# A nanobody against a Nematocida trafficking protein particle complex subunit

The starting design was a 118-residue nanobody that sat across a helix of the trafficking protein particle complex subunit from Nematocida and reached onto an adjacent strand. All structures were computer models, and every effect on binding was predicted from them rather than measured.

Target sequence: MIHGVLIVNSCGGLIYDEIIPSAFSGDLNIDRVIAMASTIYTAMEILSSHGITQRAGKYTKMYLRYEKASLTAMKTQTDMIFVIIHDTADTAASILKYVENAHVSFVNSILHNPEYYVDDRISIKFLHLENARRN

Starting nanobody, numbered sequentially rather than by an antibody scheme: QWQLVESGGGLVQAGGSLRLSCTASGFTSSYGARGWYRQTAGNEREWVAFITYFGITDYADSVKGRFTISRDNAKNTVYLQMNSLKPEDTAVYYCATYRSGSSDPYSWGQGTPVTVSS

Folding the sequences together gives this model.
Amino acid sequence: MIHGVLIVNSCGGLIYDEIIPSAFSGDLNIDRVIAMASTIYTAMEILSSHGITQRAGKYTKMYLRYEKASLTAMKTQTDMIFVIIHDTADTAASILKYVENAHVSFVNSILHNPEYYVDDRISIKFLHLENARRN
Amino acid sequence: QWQLVESGGGLVQAGGSLRLSCTASGFTSSYGARGWYRQTAGNEREWVAFITYFGITDYADSVKGRFTISRDNAKNTVYLQMNSLKPEDTAVYYCATYRSGSSDPYSWGQGTPVTVSS
């Protein structure tokens, strides 16, 4: 089951977050979410600089466990990062499929929006996490 | 101004263990990633390990399974536990701090020498 999604731009900026309240212990304020995004972005940069990369489809992948959940980060060819917070039991293939669909949704819902500025914070919810768990 | 202070280096027999410490002093964000590097004479610094604020870690293949990086955020201190030491681990070990989003360290400690005798 998907518990949340972060989208990080090519400069490490958090541009989208949607996380269910029960995903992690303690209060999940915006400062903690920004710190998570920065941590993941920095880790991927360090791994890449030392030639330690994994691939999933067209994406560069990093997997980690945090508390009771798993985080899978997938970097696009345009250096955007989709971070998926999910159950540890979810298969890598199912997470890749979710990222592919989220990437398409981002293109259709955000890049085609005339009010969206590139790399700006996305204020609308476009991924529908509760519905995604049924797929 | 950052200052990084390494300690814990010394002479140890092959198969032994050492624990390095690196404490950051001065005003600093607790969210910064930290790394360990090592250098032998005539060579460039070699990356050993990194750790982020939330505990994401990884290691160079040459030390994986033998070395463990950890951090105590309350003390602003990073540790490198080095087990099953080999003569090839002989180097000056440097602690480093990364800027957010950068793989290039911007601040270094003075280094602590480690010698592993056969």

The binder's CDR2 loop supplied most of the nonpolar contact. Its Phe50 lay against target Ala43, Ile46 and Leu47, its Thr52 against Thr39, and its Asp58 against Leu47. Binder Phe54 met target Ala35, Met36, Thr39 and Tyr66, while binder Ile56 met Ile40, Ala43 and Leu64.

In CDR3, Tyr98 rested on target Ile46, and Ser103 on target Glu45 and Ile46. Hydrogen bonds joined binder Ser100 to target Ser38 and the backbone of binder Gly101 to target Thr42. At opposite ends of the site, Tyr31 of CDR1 touched target Ala35, and framework Trp47 covered target His50 and Ile52.

Each step altered the best design so far, called the reference.

## The tip of CDR2

In step 1, Tyr53 to Phe and Phe54 to Leu in the binder strengthened predicted binding. Residue 53 only grazed target Thr39, with or without its hydroxyl. Leu54 kept target Met36, Thr39 and Tyr66 and exchanged Ala35 for Ile40, suggesting that a branched side chain fitted between helix and strand better than a flat ring. This step alone could not divide the credit, and both substitutions entered the reference.

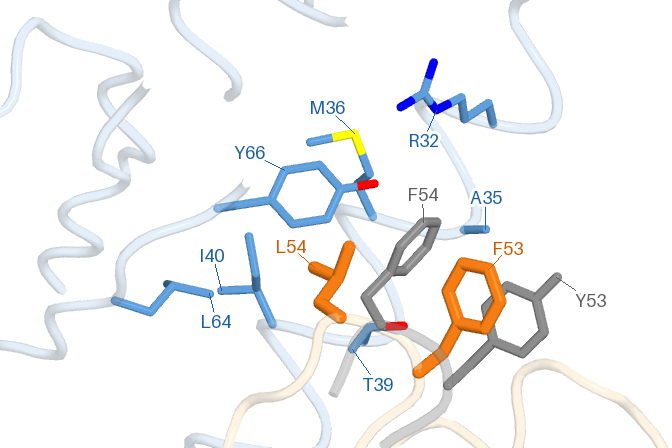
Binder Tyr53 to Phe and Phe54 to Leu, with old side chains gray, new ones orange, and target residues including Met36, Thr39, Ile40 and Tyr66 blue. These views use one predicted model apiece and draw its polar contacts as dashes; the text counts only contacts that most of the models share.

## CDR1 and CDR3 along the helix

Step 2 combined Tyr31 to Phe with Tyr98 to His, which the model said greatly weakened the interface. The two tyrosines had rested on target Ala35 and Ile46, respectively. The variant could not be placed reliably, so its contacts could not show which change mattered, and the reference stood.

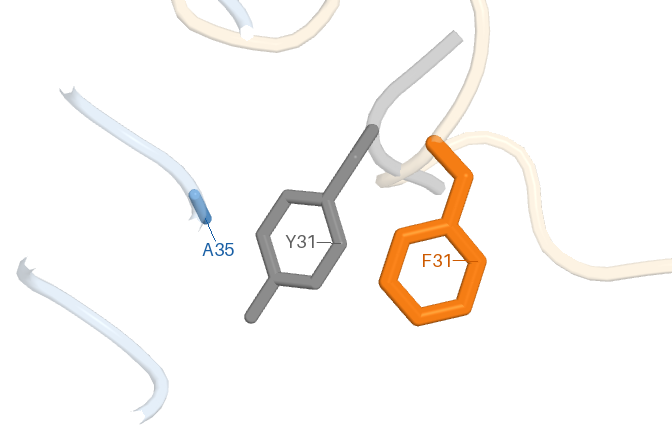
Binder Tyr31 to Phe beside target Ala35, with the variant laid onto the reference pose.

The variant of step 3, Ala33 to Asn with Ser102 to Phe, seemed a far weaker binder when modelled with the target. Both original residues were small and lay just within reach of target Thr42 and Ile46. Larger ones may have crowded the helix or disturbed the loops, but no dependable pose emerged to confirm this. Neither was kept.

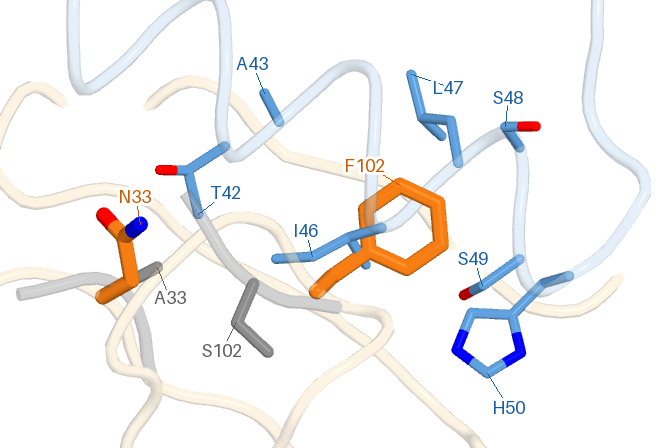
Binder Ala33 to Asn and Ser102 to Phe, overlaid on the reference pose near target Thr42, Ile46 and His50.

Step 4 considered Tyr98 to His alone, which sharply worsened predicted binding and was discarded. Again the model found no convincing placement. The smaller, more polar imidazole may have been a poor replacement for tyrosine beside target Ile46. This substitution could have accounted for step 2, leaving the effect of Phe31 unknown.

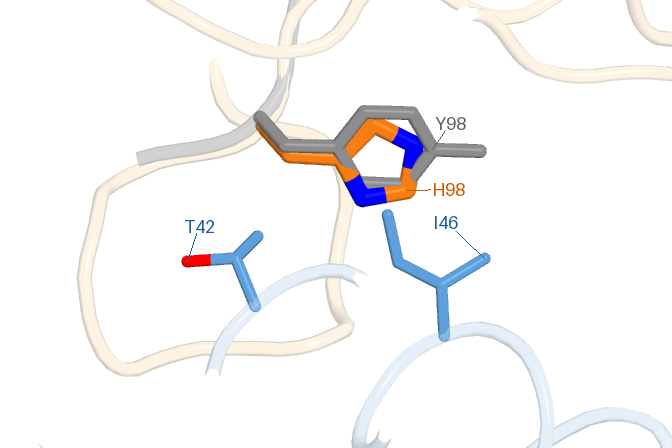
Binder Tyr98 to His, overlaid on the reference pose beside target Thr42 and Ile46.

## CDR2 and the nonpolar face

Versus the reference, Asp58 to Ala in step 5 was predicted to bind far better. The aspartate had pressed against target Leu47, whereas alanine only brushed Leu47 and Ile52. The likely benefit was removal of a carboxylate from nonpolar surroundings, where shedding water is costly. Ala58 was carried forward, and in this new reference binder Phe53 lay against target Ala35, Met36 and Thr39.

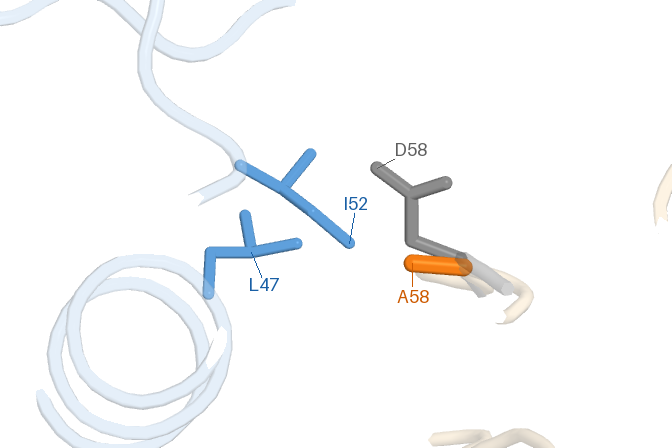
Binder Asp58 to Ala beside target Leu47 and Ile52.

In step 6, returning Leu54 to Phe in the binder weakened predicted binding. Leucine had reached target Met36, Thr39, Ile40 and Tyr66, but the ring retained only Thr39. Binder Tyr31 and Phe53 both lost target Ala35, and Phe53 also lost Met36. New framework contacts, from Tyr37 to target His50 and Trp47 to target Leu47, did not compensate. This isolated a preference for Leu54, which stayed.

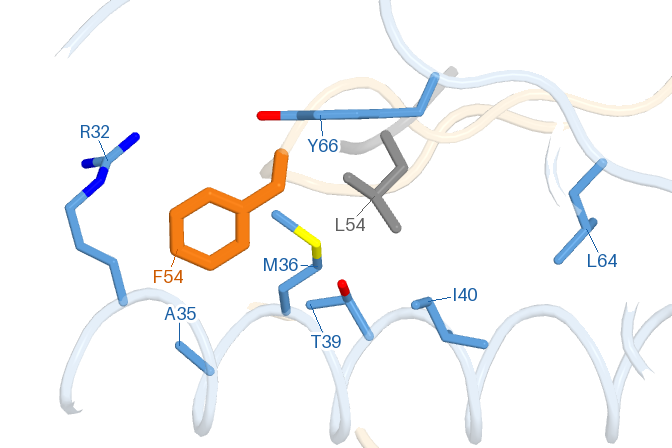
Binder Leu54 to Phe among target Met36, Thr39, Ile40 and Tyr66.

For step 7, Phe50 to Trp with Ser100 to Asn, the model indicated a much weaker interface. Trp50 held target Ala43 and Ile46 but lost Leu47, and Asn100 gave up the hydrogen bond to target Ser38. The pose shifted, bringing binder Tyr31 to target Arg32 while parting Trp47 from target Ile52 and Tyr98 from target Ile46. The indole may have been too bulky, although it was not tested alone. The pair was dropped.

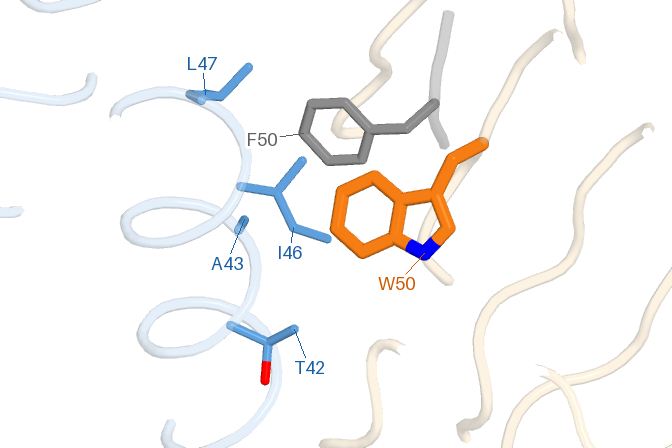
Binder Phe50 to Trp beside target Thr42, Ala43, Ile46 and Leu47.

## CDR3 and the flanks of CDR2

Modelled in the complex, the step 8 variant, Arg99 to Thr with Ser102 to Tyr, seemed about equal as a binder, and the reference stood. Before and after, both positions skimmed target Thr42, and residue 102 also skimmed Ile46. Tolerance of a ring at 102 hinted that Asn33 had been the greater problem in step 3.

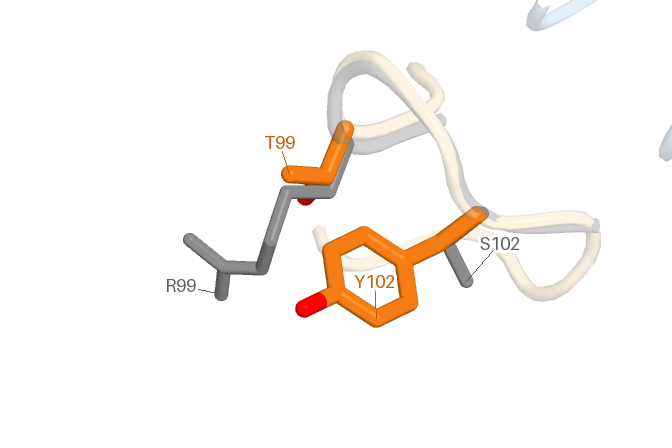
Binder Arg99 to Thr and Ser102 to Tyr, with no target residue near enough to be drawn.

Step 9 took up Phe53 to Gly with Tyr98 to His, which greatly worsened expected binding. Glycine surrendered the ring's contacts with target Ala35, Met36 and Thr39. His98 still met target Ile46, but binder Ser103 no longer did. Because histidine had already been harmful alone, the cost of Gly53 remained uncertain. Both were set aside.

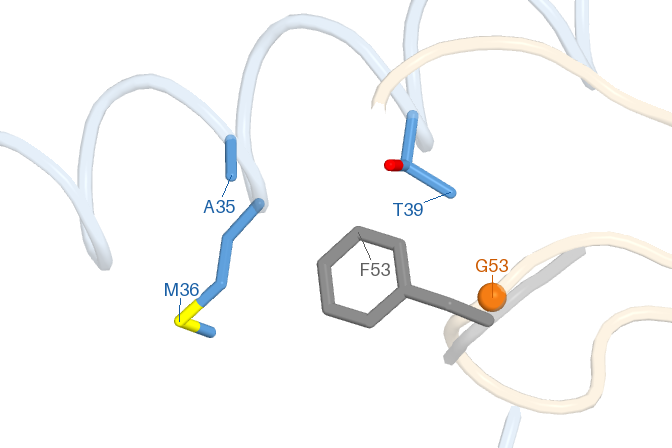
Binder Phe53 to Gly beside target Ala35, Met36 and Thr39.

Compared with the reference, Tyr59 to Lys with Ser100 to Asp in step 10 was computed to bind about equally well. Residue 59 stayed at the fringe of target Ile52. Asp100 lost the hydrogen bond to target Ser38 and only grazed Ser38 and Thr42, suggesting that the bond contributed little, as is common where water competes. Neither substitution was adopted.

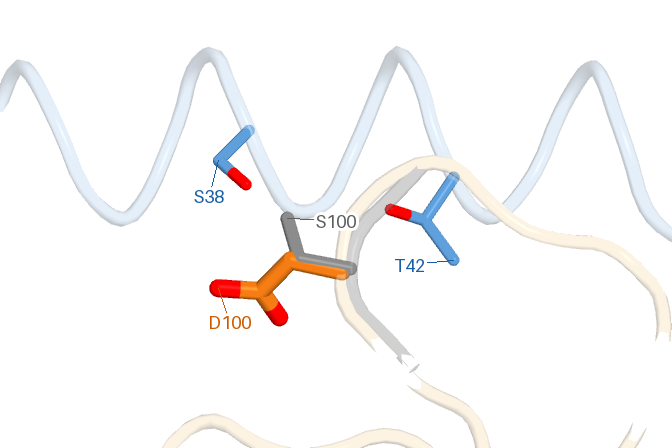
Binder Ser100 to Asp near target Ser38 and Thr42.

In step 11, Gly101 to Ser and Tyr106 to Glu in the binder left predicted binding much as it was. Ser101 preserved the backbone hydrogen bond to target Thr42, added one to the backbone of target Cys11, and leaned on target Tyr41. Residue 106 had no lasting contact in either form. The added contacts brought no evident gain, and the reference was retained.

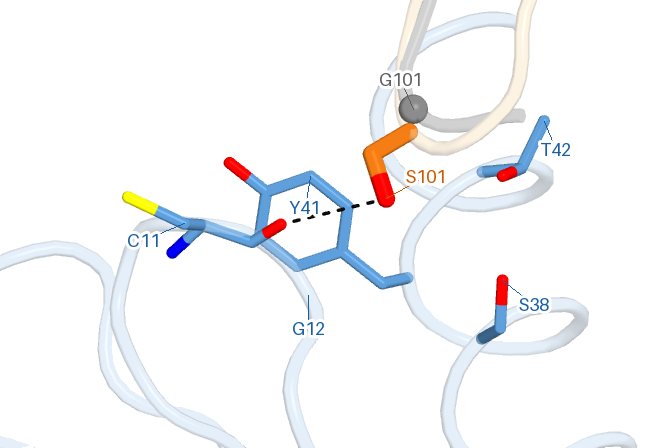
Binder Gly101 to Ser near target Cys11, Tyr41 and Thr42.

In step 12, Ser100 to Asp with Gly101 to Ile left the interface about as strong, according to the model, and was not carried forward. Asp100 again lacked the bond to target Ser38, while Ile101 lay against target Ser38 and Tyr41. Its backbone bond to target Thr42 survived, which may explain why such different side chains were accepted at 101.

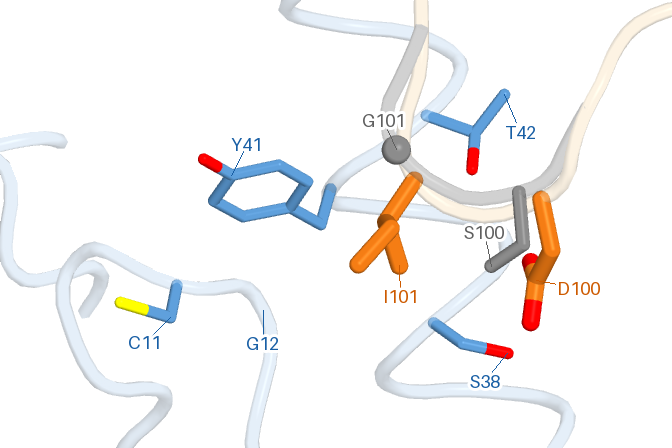
Binder Ser100 to Asp and Gly101 to Ile near target Ser38, Tyr41 and Thr42.

## Around target Ile46 and Leu47

The Phe50 to Gln variant of step 13 appeared a far weaker binder in the modelling and was rejected. Phenylalanine had covered target Ala43, Ile46 and Leu47, whereas glutamine yielded no trustworthy pose. A flexible, polar amide was presumably unable to replace the ring on this hydrophobic patch.

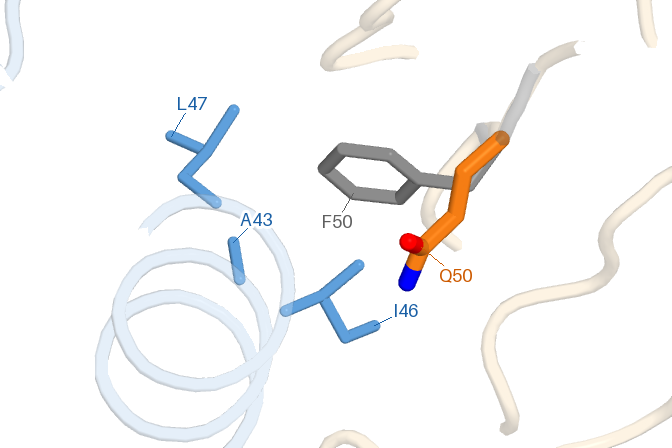
Binder Phe50 to Gln, overlaid on the reference pose beside target Ala43, Ile46 and Leu47.

Step 14 considered Ala58 to Phe with Tyr59 to Leu, which made predicted binding much worse. Phe58 reached target Ala43, Leu47 and Met62, and binder Tyr37 gained a hydrogen bond and packing with target His50. However, Leu59 made no stable contact, Phe53 lost target Met36 and Thr39, and Leu54 lost target Ile40. Bulk at 58 may have levered the CDR2 tip away, though Leu59 could have contributed. The reference stood.

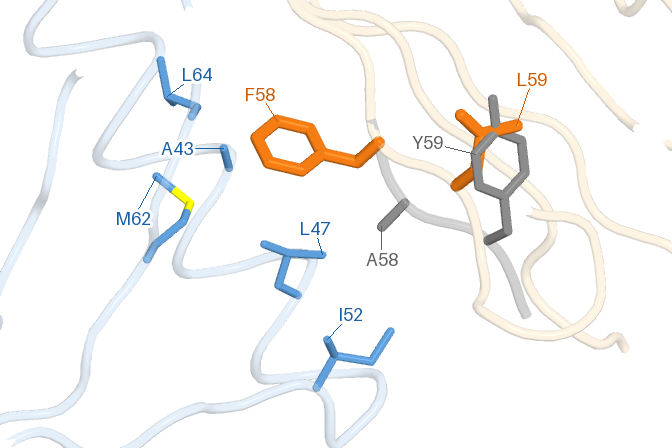
Binder Ala58 to Phe and Tyr59 to Leu near target Ala43, Leu47, Ile52 and Met62.

Against the reference, Ser30 to Arg with Tyr98 to His in step 15 was predicted to bind far worse, and was not kept. Residue 30 made no persistent contact in either form. As in step 9, His98 stayed on target Ile46 while binder Ser103 lost it, and here Phe53 also lost target Met36. Tyr98 may therefore have helped to position CDR3 as well as touching the helix.

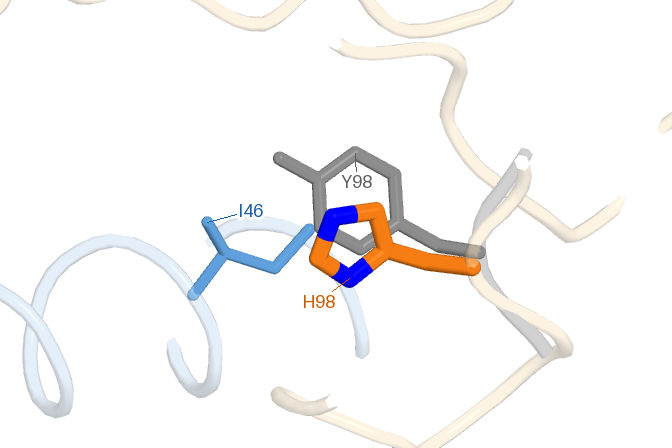
Binder Tyr98 to His beside target Ile46.

## The interface as a whole

The best design was that of step 5, carrying Tyr53 to Phe, Phe54 to Leu and Asp58 to Ala. Its interface was modelled with confidence, and it was predicted to bind far better than the start.

Final sequence: QWQLVESGGGLVQAGGSLRLSCTASGFTSSYGARGWYRQTAGNEREWVAFITFLGITAYADSVKGRFTISRDNAKNTVYLQMNSLKPEDTAVYYCATYRSGSSDPYSWGQGTPVTVSS

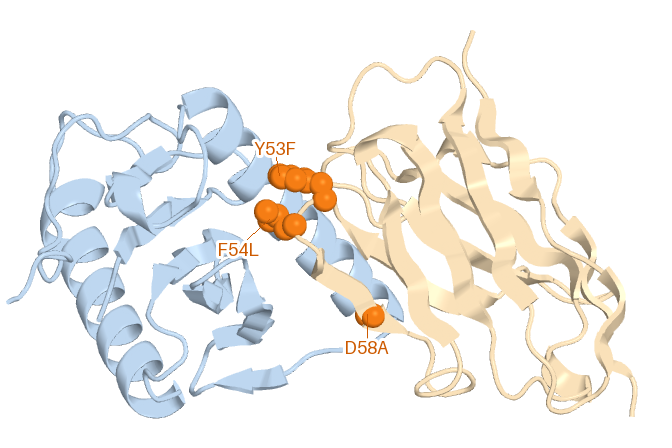
The final complex, with the target pale blue, the binder pale orange, and the substituted side chains Phe53, Leu54 and Ala58 as orange spheres.

The predictions favored a closely fitted, nonpolar CDR2 against the target helix. This meant phenylalanine at binder position 50 over target Ala43, Ile46 and Leu47, leucine at 54 reaching target Ile40 and Tyr66, and a small, uncharged residue at 58. Binder Phe53 and Ile56 extended that surface, though their individual worth was not isolated. In CDR3, the predictions favored tyrosine at 98 against target Ile46, while positions 99 to 102 accepted several substitutions without gain.

They argued against a carboxylate at binder position 58, glutamine at 50, phenylalanine at 54 and histidine at 98. Less certainly, because these came in pairs, they also disfavored enlarging residues 33, 50 or 58. New contacts did not pay when the CDR2 tip lost its own.